# Editing a minibinder against a putative superoxide reductase

The target is a putative superoxide reductase from Magnetofaba australis.

Target sequence: MDMISRRALIQAAAVTGVGVVASAAPARAMQPVDAKMAGGVYYTAAYPGRWSGKAASHAPRITVTPQADGAKAVEIVTEHKMHGYKHYIVKHVLLDANYGFLDETVFNPESDEAKSTHTLPPGYTGPVYALSMCNLHDVWLSAAQA

Starting binder: MTAKEEFIKVIESKLSLFNGKLKLEIYEDGDDPIFYLPVSIENLITLEIMTNGSYDVLSINGFVDREFFDDLEDAKEKLVEFLEELAESLKQ

In silico complex, binder last:
């Protein structure tokens, strides 16, 4: 094989190898939202059920931030106005990979925005789930990788 | 006449039952207008005109009573029923 053919083969192999999933940390896959439950038992952006059009104001947004001690901070935000007790986000609940309870923030709608901060234990990896409960529009669930 | 205007007319026709204690507040949750009809922290009616074409009618008057309707006239009838029930309970 001459020098040009070998160089072309090397470049072709490199080009065909570009699709390798590099740097992705091995995280446990988030569980698929159970289609039997989502849109009826709880509600999600993908399965809003009878609450079509309400995901932007009800599905919680989760942000996970590593901390220095190996713990992770979790911020949960629901983009929802707090109209006092007649219409508000009642609480956030943080759940582990098995839907086990980790933490909860109950809101005072007269003074609070629908935003909460939580801490995962050191060494926790894998999916987390957040519930956001509206007093009028049921309970909404979102997932994130921690 | 829009569904929103029809509900406003129903509510206005019943305001006198409350001797000024009932107020109408309208807010939007996403694109859906929600009517808030509070008499107190413990007694209120809400009505939502939902994007999916249905109507969510709720009363809190000792306990929660909530119904969903696809038909505008049925929702209006339920709203009247809830308004009259709430007004009657306030006489006691």
């Amino acid at each position: 094989m001459d020098m040009i053919s070998r160089r072309a083969l090397i470049q072709a192999a490199a080009v065909t190898g570009v699709g390798v999933v590099a740097s992705a940390a091995p995280a446990r896959a988030m569980q698929p939202v159970d289609a039997k439950m989502a849109g009826g038992v709880y509600y999600t952006a993908a399965y809003p059920g009878r609450w079509s059009g309400k995901a932007a104001s009800h599905a919680p947004r989760i942000t996970v931030t590593p901390q220095a001690d190996g713990a992770k901070a979790v911020e949960i935000v629901t983009e929802h106005k707090m109209h006092g007790y007649k219409h508000y986000i009642v609480k956030h609940v943080l759940l582990d990979a098995n839907y086990g309870f980790l933490d909860e923030t109950v809101f005072n709608p007269e003074s609070d925005e629908a935003k909460s901060t939580h801490t995962l234990p050191p060494g926790y990896t894998g999916p987390v789930y957040a519930l956001s409960m509206c007093n009028l529009h049921d309970v909404w669930l979102s997932a994130a990788q921690a | 006449m829009t569904a929103k205007e029809e509900f406003i007319k129903v509510i206005e026709s019943k305001l006198s039952l409350f001797n000024g204690k009932l107020k109408l507040e309208i807010y939007e949750d996403g694109d859906d207008p929600i009517f808030y009809l509070p008499v107190s922290i413990e007694n209120l009616i809400t009505l939502e005109i939902m994007t999916n074409g249905s109507y969510d009618v709720l009363s809190i008057n000792g306990f929660v009573d909530r119904e969903f309707f696809d038909d505008l006239e049925d929702a209006k009838e339920k709203l009247v029923e809830f308004l009259e029930e709430l007004a009657e309970s306030l006489k006691q």

Every structure and binding effect described here is computed rather than measured.

## Design 1: D29P/N52R

Swapped into the starting sequence, D29P/N52R sharply impairs predicted binding. The binder's Asp29 forms a salt bridge and a backbone hydrogen bond with target Lys54, hydrogen bonds to Ser57 and His137, and rests against His87. The binder's Asn52 hydrogen bonds to the backbone of target Arg50.

The variant cannot be placed reliably on the target. Proline has neither a charge nor a backbone NH, and the new arginine may repel target Arg50, so either edit could be responsible.

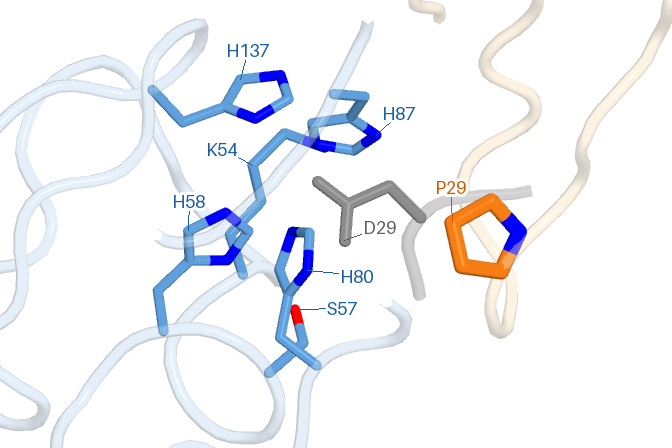
D29P overlaid on the parent's pose, with the old side chain gray, the new one orange, and target residues including Lys54, Ser57 and His137 blue. These views use one predicted model apiece and draw its polar contacts as dashes; a bond that most other predictions lack is treated as absent in the text.

## Design 2: F63E

Predicted affinity after F63E is greatly reduced. The binder's Phe63 sits in a loop with no lasting target contact, so the contacts don't explain why the variant has no dependable binding mode. The ring may support the binder's own fold.

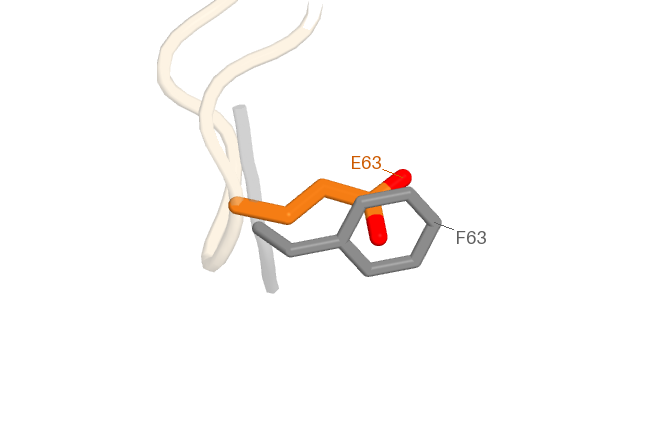
F63E overlaid on the parent's pose, with no target residue near enough to draw.

## Design 3: Y36G/R66A

The model estimates that Y36G/R66A greatly diminishes binding. On the binder's second strand, Tyr36 lies against target Lys86 and His87 and hydrogen bonds to the latter. On its fifth, Arg66 hydrogen bonds to the backbone of target Leu136. Both side chains are stripped away together, and no convincing complex emerges. Glycine may also destabilize the strand.

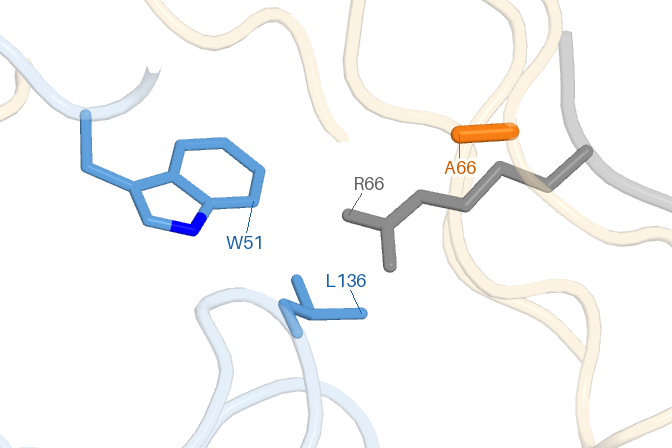
R66A overlaid on the parent's pose, near target Trp51 and Leu136.

## Design 4: D29E/E48H

The binder is altered by D29E/E48H, and its predicted grip loosens considerably. Its Glu48, on the third strand, normally pairs with target Lys54 while touching and hydrogen bonding to His137. Histidine gives up that negative charge, whereas glutamate at binder position 29 keeps its charge but reaches farther. The variant's placement is uncertain, and the two effects cannot be separated.

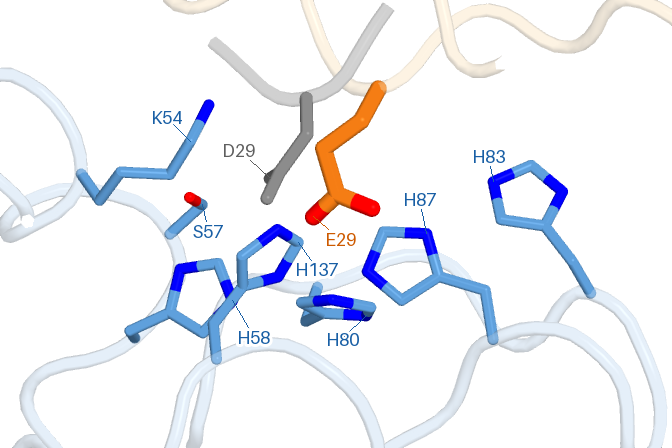
D29E beside target Lys54, Ser57, His80, His87 and His137.

## Design 5: D29R

The D29R variant should bind far less tightly than the parent sequence. No trustworthy complex is found. A bulky cation replaces the binder's acid beside target Lys54, probably turning attraction into repulsion.

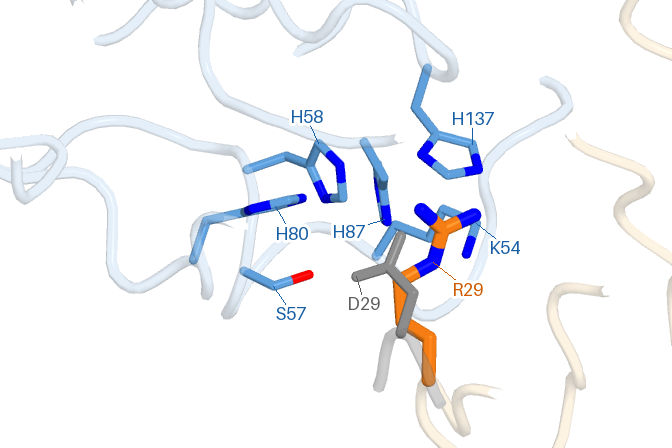
D29R overlaid on the parent's pose, among target Lys54, Ser57, His87 and His137.

## Design 6: D29E/G30D

Carrying D29E/G30D, the binder is much improved in predicted binding. Its Glu29 keeps the salt bridge to target Lys54 and now hydrogen bonds to His80 and His87. In the adjoining loop, where Gly30 had no steady contact, Asp30 hydrogen bonds to target Ser57, formerly a partner of Asp29. The binder's Tyr27 also gains contact with target Lys81.

The two acids seem to divide the work, one reaching the histidines and the other covering the serine. This also points to E48H as the likelier problem in design 4. D29E/G30D is carried forward as the new parent sequence.

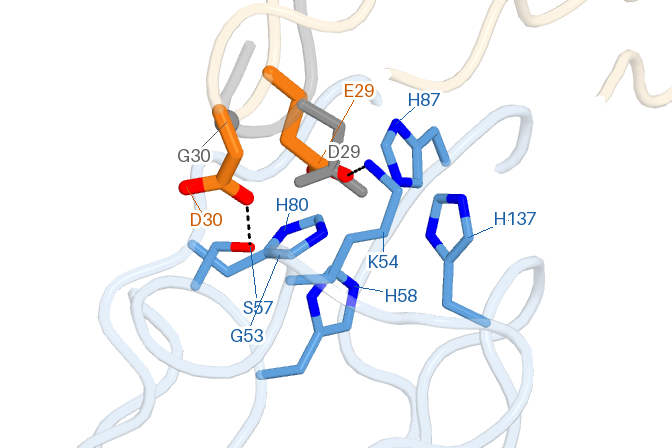
D29E/G30D with target Lys54, Ser57, His80 and His87.

## Design 7: E29D

Introduced into the new parent, E29D severely weakens predicted binding. The binder's Asp29 still pairs with target Lys54 and touches His87, but the hydrogen bonds to His80 and His87 disappear, as does the contact between binder Tyr27 and target Lys81. With Asp30 present, glutamate's extra methylene therefore matters, probably by bringing the carboxylate within reach of the histidines.

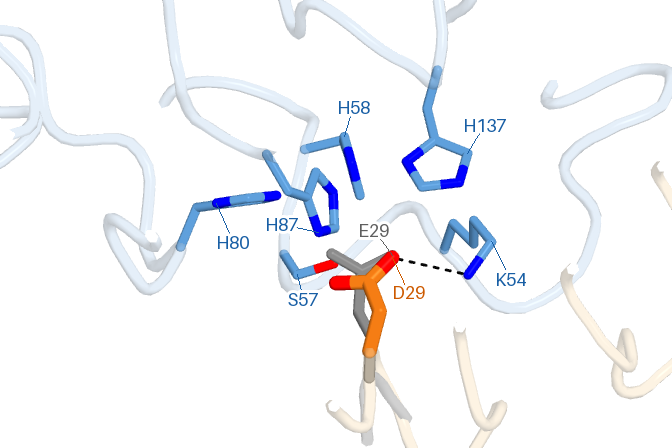
E29D near target Lys54, His80 and His87, with the parent overlaid on the variant's pose.

## Design 8: F68I

Computed affinity after F68I is much lower. The binder's Phe68, on the fifth strand, nestles against target Arg50 and Trp51, while isoleucine touches only Arg50. A broad, flat ring likely covers this pair better than a short, branched side chain.

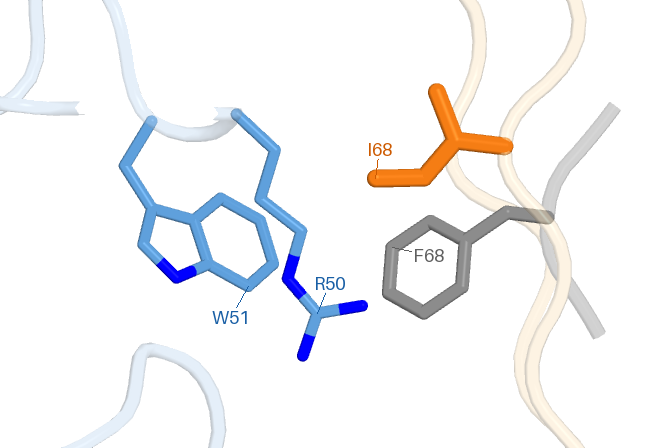
F68I beside target Arg50 and Trp51.

## Design 9: I34R/R66I

The model estimates a large loss of binding for I34R/R66I. The binder's Ile34, on the second strand, only grazes target His87 and His137, so arginine brings bulk and positive charge close to the histidine cluster. Isoleucine at binder position 66 cannot replace the side-chain hydrogen bond to target Leu136. Either could explain why no clear binding mode is found.

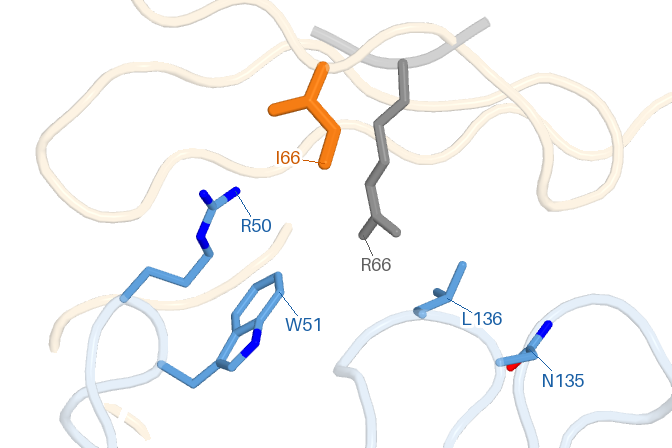
R66I overlaid on the parent's pose, near target Arg50, Trp51 and Leu136.

## Design 10: I60E

With I60E, the binder's predicted grip tightens. Neither side chain at this fourth-strand position makes a steady target contact, but the interface shifts elsewhere. The binder's Tyr27 leaves target Lys81 to lie against Lys86 and His87, hydrogen bonding to His87, while binder Tyr36 gives up its His87 contacts.

The benefit appears indirect, perhaps from this rearrangement or from extra negative charge attracting a basic patch. I60E joins D29E/G30D in the parent sequence.

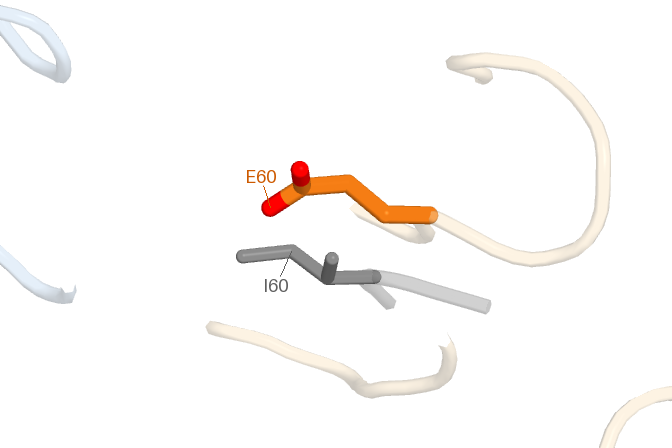
I60E, with no target residue close enough to be shown.

## Design 11: E48D/R66M

The E48D/R66M variant should bind much more weakly than the parent. Aspartate at binder position 48 keeps the charge but may fall short of target Lys54 and His137. Methionine at binder position 66 has no side-chain donor for the backbone of target Leu136. The modelled complex is too uncertain to show which matters more.

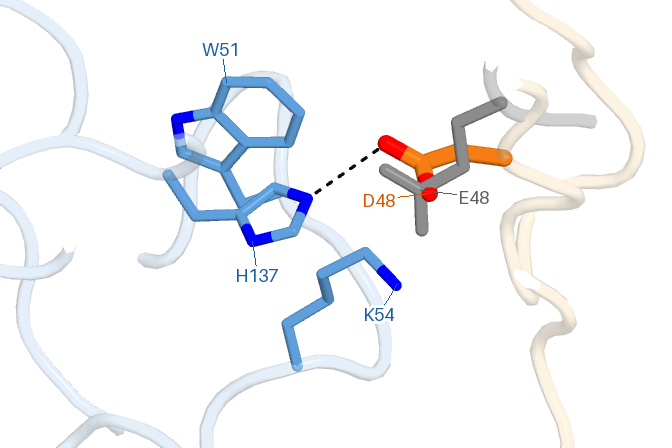
E48D near target Trp51, Lys54 and His137.

## Design 12: N52D/F68L

Carrying N52D/F68L, the binder is heavily impaired in predicted binding. Its loop residue 52 loses the hydrogen bond to the backbone of target Arg50, plausibly because aspartate lacks asparagine's donor group. The binder's Leu68 merely brushes Arg50 and loses target Trp51, echoing design 8. Both edits thin out the same patch, so neither can take all the blame.

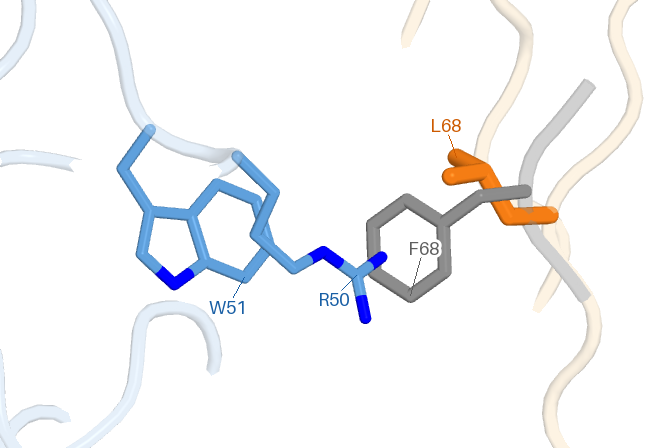
F68L beside target Arg50 and Trp51.

## Design 13: E25R

Placed in the parent, E25R strongly impairs modelled binding. The binder's Glu25, on the first strand, forms a salt bridge with target Lys86, and arginine puts a like charge there instead, which probably drives the loss. The binder's Tyr27 also lets go of target Lys86 and His87, while its Tyr36 returns to His87.

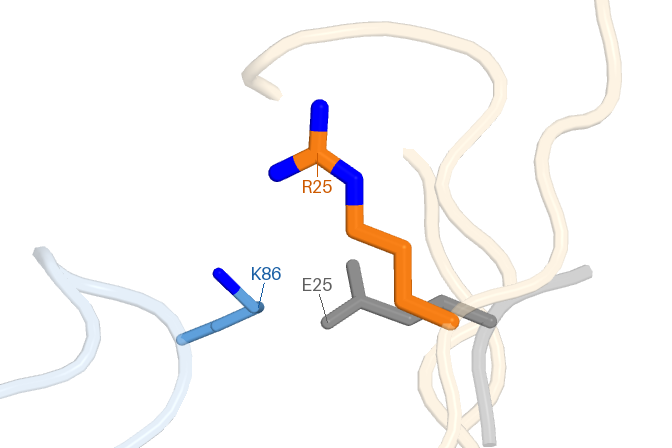
E25R next to target Lys86.

## Design 14: I34L

Expected affinity after I34L drops steeply, and the variant has no well-defined position on the target. The light touch of binder Ile34 on target His87 and His137 doesn't account for this. Isoleucine's beta branching may suit the strand, or leucine's shape may crowd its neighbors.

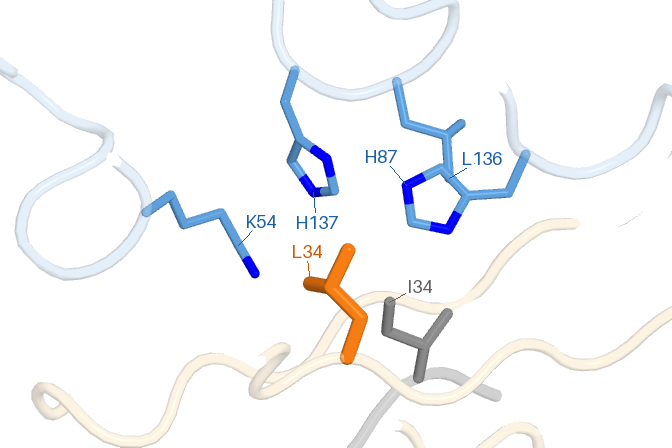
I34L overlaid on the parent's pose, near target Lys54, His87, Leu136 and His137.

## Design 15: E25S/E48L

The model estimates that E25S/E48L cuts binding sharply. The edits remove the binder's charged partners for target Lys86 and Lys54, respectively, and leucine cannot hydrogen bond to target His137. No reliable complex remains, consistent with these acids acting as anchors.

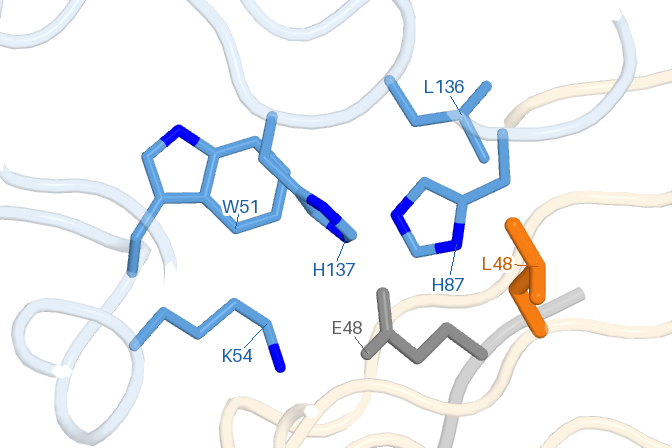
E48L near target Trp51, Lys54 and His137.

## Design 16: E48Q/F68M

With E48Q/F68M, the predicted grip loosens, though less than in the other losses. The binder's Gln48 hydrogen bonds to target Lys54 and His137 and touches the latter, but forms no salt bridge. Its Met68 still contacts both target Arg50 and Trp51. Elsewhere, binder Glu29 loses a hydrogen bond it makes to target His137 in the current parent, and binder Arg66 comes close to the like-charged target Arg50.

Keeping both sets of partners probably limits the damage, though the cost of each edit is unknown.

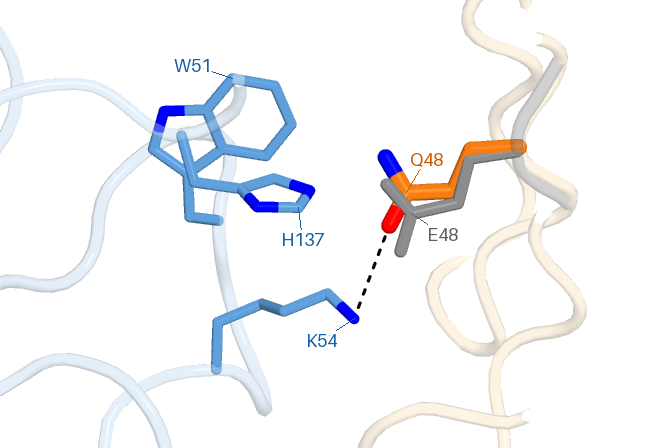
E48Q near target Trp51, Lys54 and His137, with the parent overlaid on the variant's pose.

## Design 17: D30E

The D30E variant should bind far less tightly than the parent. In the current parent, binder Asp30 forms a salt bridge with target Lys54 as well as its hydrogen bond to Ser57. Glu30 bonds to Ser57 and its backbone, but only leans against Lys54. The binder's Tyr27 stops resting on target Lys86 and His87, and its Glu29 stops resting on His87, where binder Tyr36 moves back in. The longer acid seems to overshoot and disturb its neighbors.

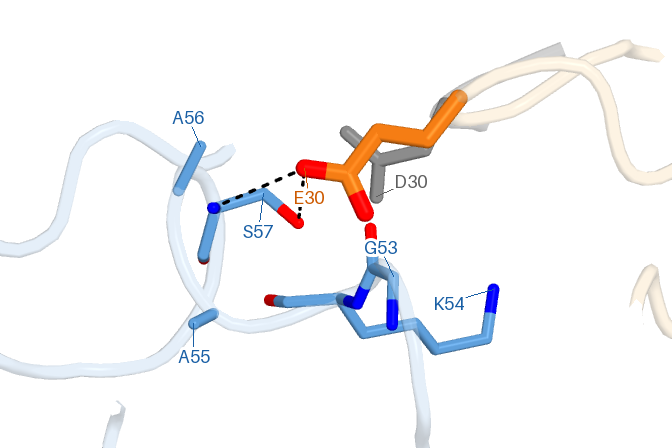
D30E beside target Lys54 and Ser57.

## What the predictions favor

The best sequence is design 10, carrying D29E/G30D/I60E. It has a confidently modelled interface and is predicted to bind far better than the starting binder.

Final binder: MTAKEEFIKVIESKLSLFNGKLKLEIYEEDDDPIFYLPVSIENLITLEIMTNGSYDVLSENGFVDREFFDDLEDAKEKLVEFLEELAESLKQ

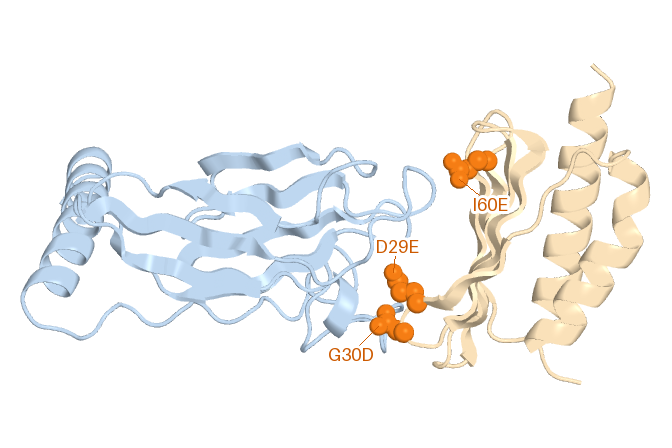
The final complex, with the target pale blue, the binder pale orange, and the side chains that differ from the start as orange spheres.

The predictions favor acids of the right length around target Lys54, supplied by binder Glu29, Asp30, Asp32 and Glu48. Position 29 prefers the longer glutamate, which reaches target His80, His87 and His137, while position 30 prefers the shorter aspartate, which also holds target Ser57. Glu48 looks worth keeping, although it is only ever edited alongside another position.

On one flank, target Lys86 wants an acid at binder position 25, with binder Tyr27 and Tyr36 against it and Tyr27 also covering target His83 and His87. On the other, target Arg50 and Trp51 favor the ring of binder Phe68, with binder Met50 also touching Trp51. The binder's Asn52 and Arg66 supply hydrogen bonds to the target backbone, though neither is tested alone.

The predictions argue against positive charge facing target Lys54 or Lys86, and against branched aliphatic side chains at binder position 68. They also favor keeping binder Ile34, Glu60 and Phe63, which affect the outcome despite having little or no contact with the target.